Stepwise changes to a 64-residue minibinder against an SRPBCC family protein

The target is an SRPBCC family protein from Pseudolysinimonas sp., and the sequence shown may be one domain of it.

Target sequence: MRTRSASASGFVAMGIERAFPNITTHDPTRFYPKDGVLPAVVAVRDQTGAWDAVGQSRQLVLSDRSTVIETLTVVNSPDVFGYRLTDFTGLFGTLVAWAESEWRFTSVNGGTSIVWRYSYTARTGWGLVVGAIVRFAWAPYMRKVLPPILASVENLRA

Starting design: MTARQRRRRAMARFFATLLDQFDEYRRENPDDDDDPGFDNPDGLSNEEFGEVILRPLRYYSAPQ

A model of the two together, with the target as the first chain:
């Protein structure tokens, strides 16, 4: 199976110890709208904890009625937060076997630098199609959605 | 319309939408074959993605 990756980066004027928990626990139903082939996240089901420890999981419900399971794989506060996406249903489930994501935080002068990476592993035969989805849909989408997430966390400074 | 026919139509619409997103990307980034947020492991240009991968998908059909 073939893997394709994309990343986006940003900055918050907030110390890393506050930035990490506030960014990693953002409400996914607020920040992931529908965009072309990418469905919106519209609900969360069956979350197993406060989203702060490896092994916690939840089901994301998407606007096309499909679902995916999100499971935390890395929680090394305040530096790294990672999760794996499995059991995609619907049309995206035909194309993608699983995805992985990582948020990496670095303390810098004046705040925290963030790098957010996604990788998608395509099902057999779909590698180039998933590559196109990642290049022309997912990568621009990450750059579009990351700023509102970070802005929401900066609004907590007051 | 049967469940199989609905699935086929939904996949065809998905591919058509993906092609529209590609065309939109090219209009917004006419001189750029790179996306700084994308690793390009296949080494394909935007034109190759479009002409070789994406445009043939508009002929997607159900198994015979």
């Amino acid at each position: 199976m073939r893997t394709r990756s994309a990343s986006a980066s940003g900055f918050v004027a907030m110390g890393i110890e506050r930035a990490f928990p506030n960014i990693t626990t953002h409400d996914p139903t607020r920040f992931y709208p529908k965009d072309g082939v990418l469905p919106a996240v519209v609900a969360v089901r069956d979350q197993t904890g406060a989203w702060d420890a490896v092994g916690q999981s939840r089901q994301l419900v998407l606007s096309d009625r499909s679902t995916v399971i999100e499971t935390l794989t890395v929680v090394n506060s305040p530096d790294v937060f990672g999760y794996r996406l499995t059991d995609f249903t619907g049309l995206f489930g035909t194309l993608v076997a699983w995805a992985e994501s990582e948020w990496r935080f670095t303390s810098v002068n004046g705040g925290t630098s963030i790098v957010w990476r996604y990788s998608y592993t395509a099902r057999t035969g779909w590698g180039l199609v998933v590559g196109a989805i990642v290049r022309f849909a997912w990568a621009p989408y990450m750059r579009k959605v990351l700023p509102p997430i970070l802005a929401s966390v900066e609004n907590l400074r007051a | 319309m049967t469940a199989r026919q609905r699935r086929r139509r939904a996949m065809a619409r998905f591919f058509a939408t993906l092609l529209d997103q590609f065309d939109e990307y090219r209009r917004e980034n006419p001189d750029d074959d790179d996306d700084p947020g994308f690793d390009n492991p296949d080494g394909l240009s935007n034109e190759e993605f479009g002409e070789v991968i994406l445009r043939p998908l508009r002929y997607y059909s159900a198994p015979q």

The starting design is a minibinder with two helices joined by a long, acidic loop. Along helix 1, the binder's F14, T17 and L18 lie against a greasy patch of the target that includes V37, L91, L95 and I133. Helix 2 runs beside the target helix that holds L128, A132, R135 and F136, with the binder's F49 in the middle of that contact. The loop between them is held by charge: the binder's D35 pairs with the target's R143, D39 with R117, and D42 with R2 and R4. Each step below makes one or two changes to the incumbent, the best design so far, and a change is carried forward only if it replaces the incumbent. Both the structures and the effects described come from computation, not from measurement, and real binding may differ.

1. The first step is G37D, in the loop. It is predicted to be neutral, and the incumbent stays. The backbone hydrogen bond between this position and the backbone of the target's S7 survives, and the new side chain also rests against S7. Elsewhere, the binder's R7 loses its hydrogen bond to T94. The small gain and the small loss may offset each other.

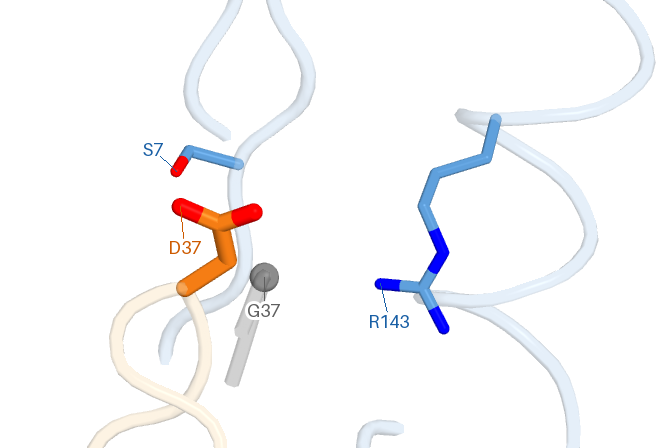
Close-up of G37D with the target's S7 and R143; the old side chain is gray, the new one orange and the target's residues blue. Here and below, any dashes link polar atoms that lie close in one sampled model; the text follows the consensus of the predictions, so the two can differ.

2. The next step pairs a loop change with one in helix 2, P41E/F49D. It is predicted to weaken binding greatly, so neither change is kept. P41 had touched the target's R4, while F49 had covered G131, A132, R135 and F136. The model finds no dependable placement for the variant. Putting a charged side chain in place of a greasy ring beside F136 is a likely cause, but the two changes cannot be separated.

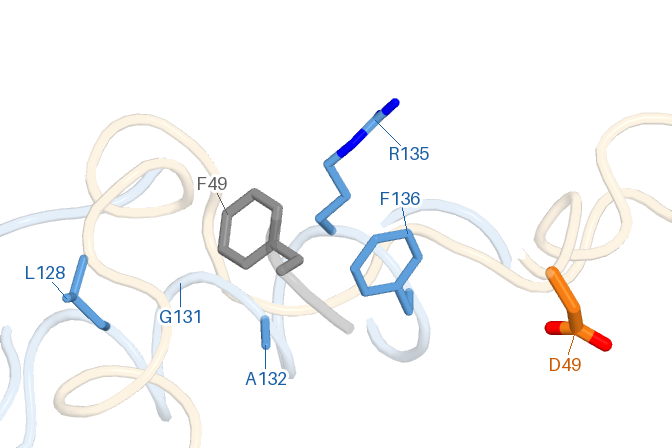
Close-up of F49D, laid onto the earlier design's pose, with the target's L128, G131, A132, R135 and F136.

3. D35A, in the loop, is expected to hurt, and the incumbent stands. D35 had formed a salt bridge with the target's R143; alanine has no charge and keeps no steady contact. The binder also shifts in the model, losing the backbone bond from G37 to S7 while F15 gains a contact with V129. Loss of the charge pair probably contributes.

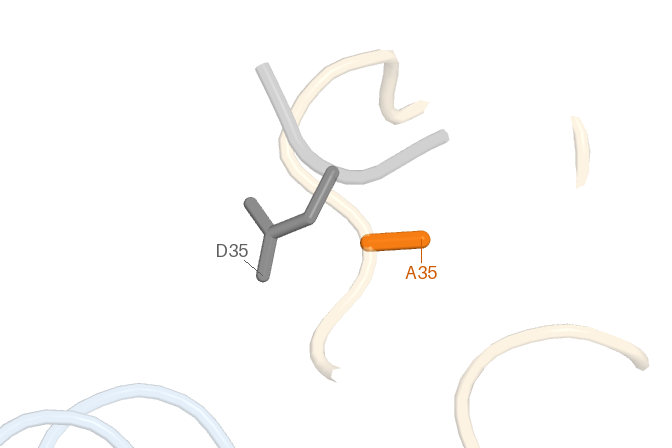
Close-up of D35A, with the old binder laid onto the new pose; no target residue is close enough to be drawn.

4. Step 4 joins loop and helix 2 again, as D42E/F49H. The modelled interface deteriorates badly, and both changes are dropped. D42 had paired with the target's R2 and R4, and F49 had covered the helix around A132 and F136; after a shift in pose, neither new residue holds a steady contact. Glutamate keeps the negative charge, so charge alone does not explain the result, and the share of each change is unknown.

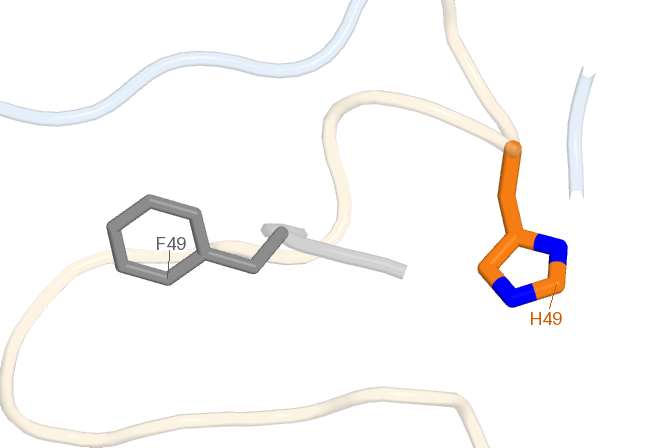
Close-up of F49H, with the old binder laid onto the new pose; no target residue is close enough to be drawn.

5. F49L tests the helix 2 position by itself. It is predicted to be strongly deleterious, and F49 remains. The phenylalanine's contacts with G131, A132, R135 and F136 have no reliable counterpart in the variant, whose placement is uncertain. Leucine is also greasy, so a loss of greasiness is not the explanation, and the contacts offer no other.

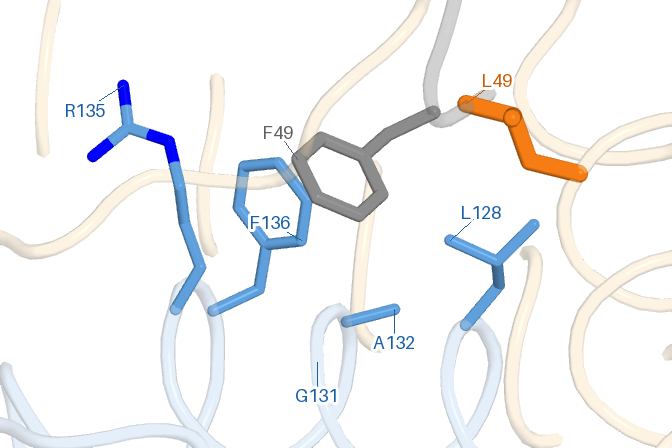
Close-up of F49L, laid onto the earlier design's pose, with the target's L128, G131, A132, R135 and F136.

6. F49Q changes the same residue to an uncharged polar one. It is predicted to strengthen binding, and Q49 joins the incumbent. The new side chain gives up G131 and A132 but stays against R135 and F136. Glutamine's polar end may be comfortable near the charged R135, though the smaller set of contacts does not by itself account for a gain.

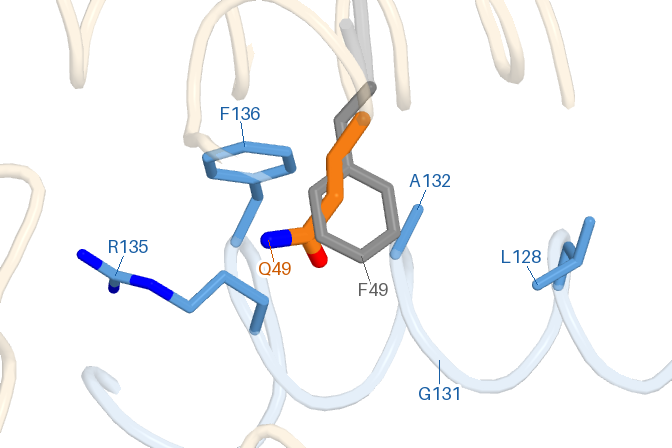
Close-up of F49Q with the target's L128, G131, A132, R135 and F136.

7. F14M/D39E alters helix 1 and the loop together. This is expected to hurt severely, and the incumbent is unchanged. F14 had sat among the target's V37, L91, L95 and I133, while D39 had bonded through its backbone to the backbone of S5. No trustworthy pose emerges for the variant. Methionine is greasy but lacks the aromatic ring, which may matter here; the longer glutamate could equally be at fault.

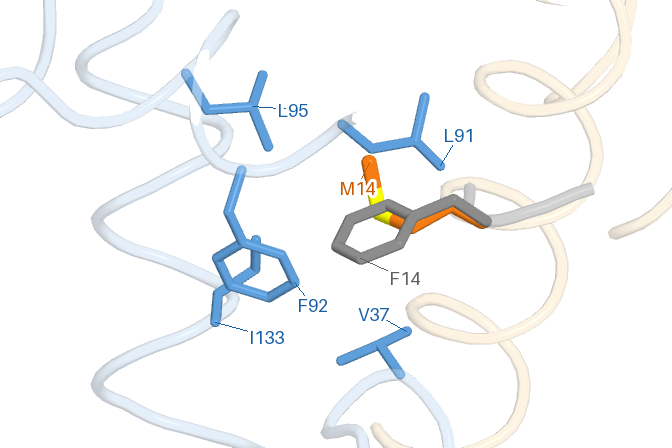
Close-up of F14M with the target's V37, L91, F92, L95 and I133.

8. Next comes L18Y/Q49R, one change in each helix. Binding is predicted to weaken greatly, so L18 and Q49 stay. L18 had nestled against the target's V37 and I133, and Q49 against R135 and F136. The variant's placement is again unreliable. An arginine at 49 would bring positive charge near the positive R135, a plausible source of repulsion, but the bulkier tyrosine at 18 may share the blame.

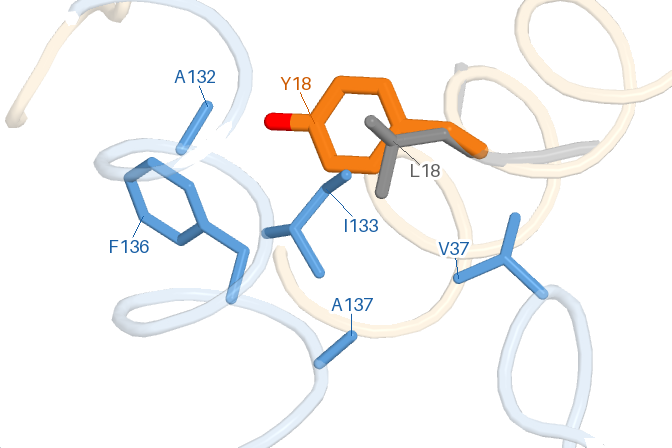
Close-up of L18Y with the target's V37, A132, I133, F136 and A137.

9. L18W/F38H again changes helix 1, this time along with the loop. The modelled interface deteriorates sharply, and neither change is retained. W18 keeps V37 and I133 and adds A132 and F136, yet H38 loses the contacts that F38 had made with V134 and R135. The binder's D35 and G37 also let go of R143 and S7. Histidine is more polar than phenylalanine, which may cost contact, though the tryptophan cannot be cleared.

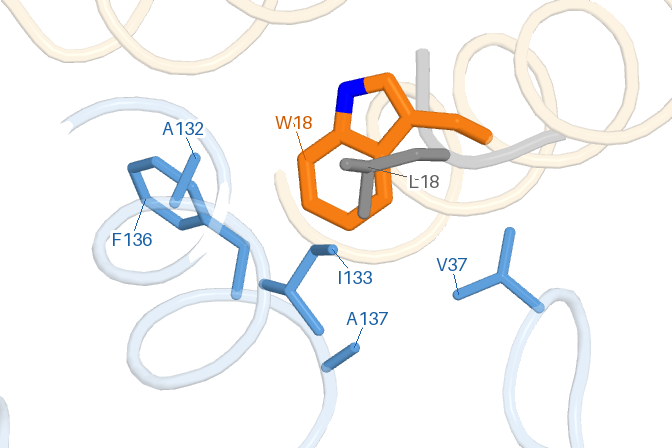
Close-up of L18W with the target's V37, A132, I133, F136 and A137.

10. P41Y, in the loop, is predicted to be deleterious, and the proline stays. P41 touches the target's R4; Y41 touches both T3 and R4, and the binder's Q21 gains a side-chain bond to the backbone of D35 in the target. More contact therefore does not translate into a better prediction. Proline's rigidity may help hold the loop in shape.

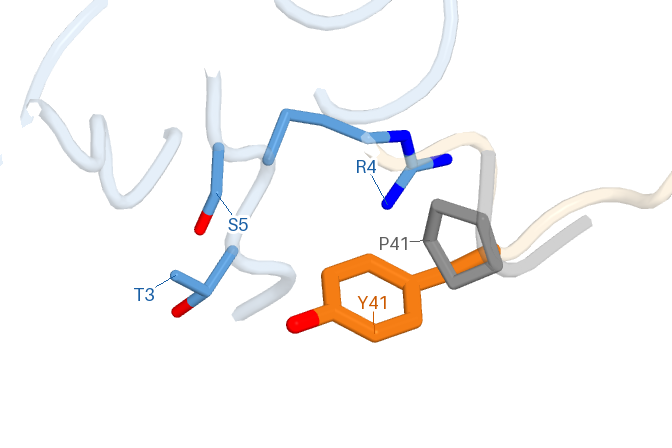
Close-up of P41Y with the target's T3, R4 and S5.

11. With R7L, near the start of helix 1, binding is expected to weaken, and R7 is kept. The arginine grazes the target's L91 and T94, whereas the leucine grazes only L91. M11 of the binder also loses T94. The change removes a polar, charged group beside the polar T94, but such light contacts explain the result only in part.

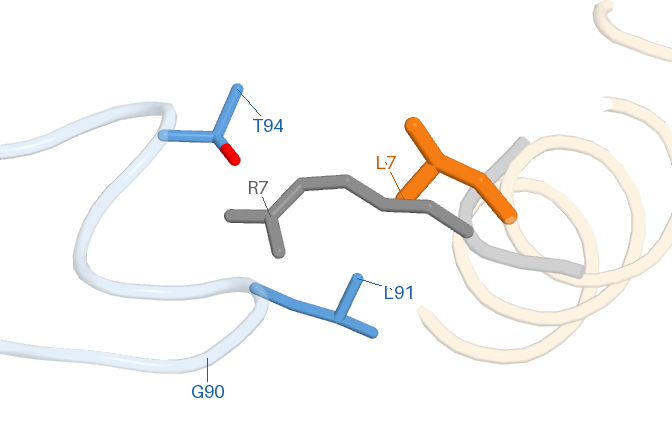
Close-up of R7L with the target's G90, L91 and T94.

12. Y60F, near the end of helix 2, removes a single hydroxyl group. It is predicted to be beneficial, and F60 enters the incumbent beside Q49. The contact with the target's W126 is faint before and after. Meanwhile D35 loses R143, G37 loses S7 and F38 loses V134, so the contacts do not explain the gain. A greasier ring may simply suit the neighborhood of W126.

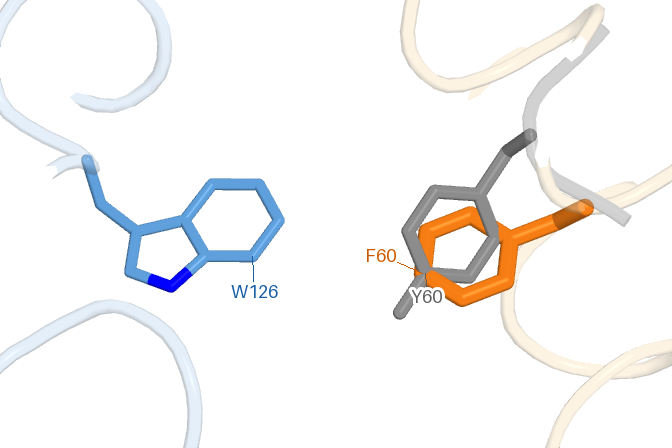
Close-up of Y60F with the target's W126.

13. F14Q returns to the middle of helix 1. It is predicted to weaken binding greatly, and F14 stays. The phenylalanine fills a greasy site formed by the target's V37, L91, F92, L95 and I133; the glutamine only grazes V37, D64 and L91, and the pose moves. A polar side chain is probably a poor match for that patch.

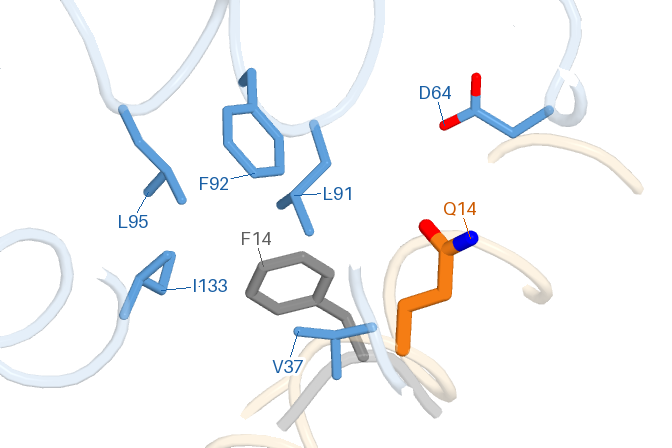
Close-up of F14Q with the target's V37, D64, L91, F92, L95 and I133.

14. F22Y/D32N combines a helix 1 change with one in the loop. A large loss is predicted, so both original residues remain. Y22 keeps F136 and adds P140, while N32 loses the light touch that D32 had on R135. The binder's R7, M11 and V52 lose contacts as well. Removing a negative charge near R135 may hurt, but the tyrosine's part is unresolved.

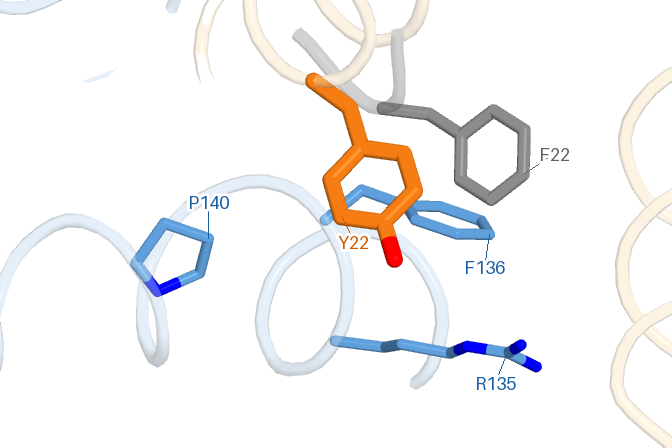
Close-up of F22Y, with the old binder laid onto the new pose, and the target's R135, F136 and P140.

15. D42K reverses a charge in the loop. It is expected to hurt badly, and the aspartate is retained. D42 pairs with the target's R4 and rests on L128, but K42 holds no steady contact. A positive lysine would probably be repelled by the arginines on this edge of the target.

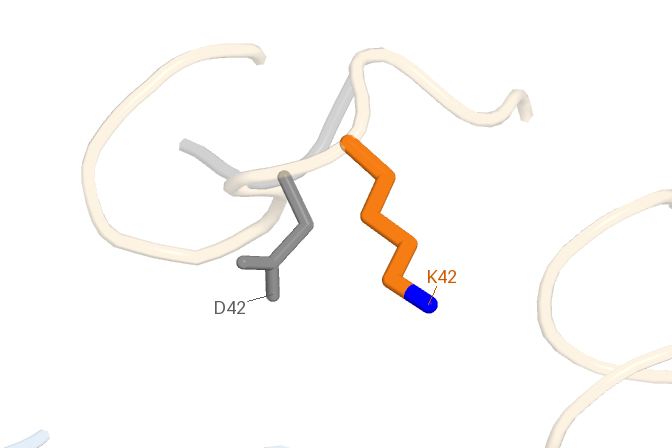
Close-up of D42K, with the old binder laid onto the new pose; no target residue is close enough to be drawn.

16. L18Q places a polar residue in helix 1. The prediction is strongly deleterious, and L18 stays. Leucine sits against the target's V37 and I133, and with glutamine there the model no longer settles on a clear pose. As this is a lone change, the loss belongs to position 18, probably because a polar group is poorly suited to greasy neighbors.

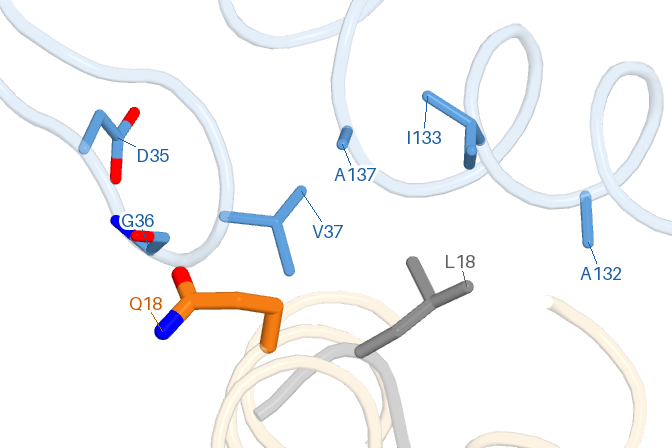
Close-up of L18Q, laid onto the earlier design's pose, with the target's D35, G36, V37, A132, I133 and A137.

17. N46D/Q49Y changes two neighboring positions in helix 2. It is predicted to strengthen binding, and both changes are carried forward. N46 had only grazed the target's R135; D46 forms a salt bridge with it and also meets F136. Y49 covers G131, A132 and F136, where Q49 had reached F136 alone. The contacts from D35 to R143 and from G37 to S7 return. Opposite charges at D46 and R135 likely help, but the two changes were not tried apart.

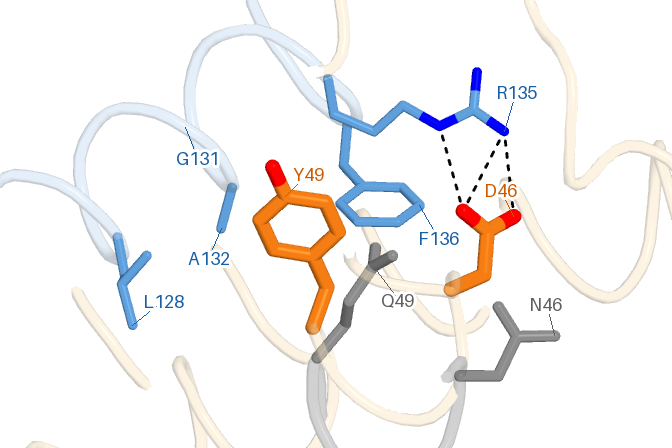
Close-up of Q49Y and N46D with the target's L128, G131, A132, R135 and F136.

The overall best is this last incumbent, which differs from the starting design by N46D, F49Y and Y60F. It is predicted to bind far more strongly than the start.

Final design: MTARQRRRRAMARFFATLLDQFDEYRRENPDDDDDPGFDNPDGLSDEEYGEVILRPLRYFSAPQ

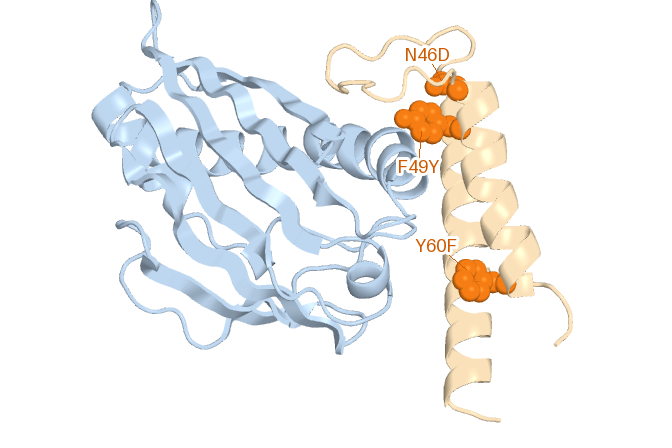
The whole final complex, with the target in pale blue, the binder in pale orange and the side chains that differ from the start as orange spheres.

Taken together, the predictions favor a binder that matches three surfaces of this target. The first is the greasy patch around V37, L91, L95 and I133, which wants greasy side chains from helix 1. Glutamine at either 14 or 18 is predicted to be very costly, and no replacement tried at these positions helps, although the methionine, tyrosine and tryptophan variants each came with a second change.

The second is the arginine-rich edge. Acidic loop residues suit R2, R4 and R143: losing the charge at D35 is expected to hurt, and reversing it at D42 to hurt far more. The D35 pairing is not decisive alone, since it is absent in the model when Y60F improves the prediction. P41 is also best left in place.

The third is the target helix from L128 to F136, where position 49 is the most sensitive to identity. Leucine fails alone, and aspartate, histidine and arginine fail in pairs; glutamine helps, and tyrosine does well together with D46. An acid at 46 facing R135 and an uncharged side chain with some polar character at 49 are therefore the favored pattern, with the credit between them still open. Near W126, phenylalanine at 60 is favored over tyrosine, for reasons the contacts leave unclear. The main things to avoid are polar residues in the greasy patch and positive charge facing the target's arginines.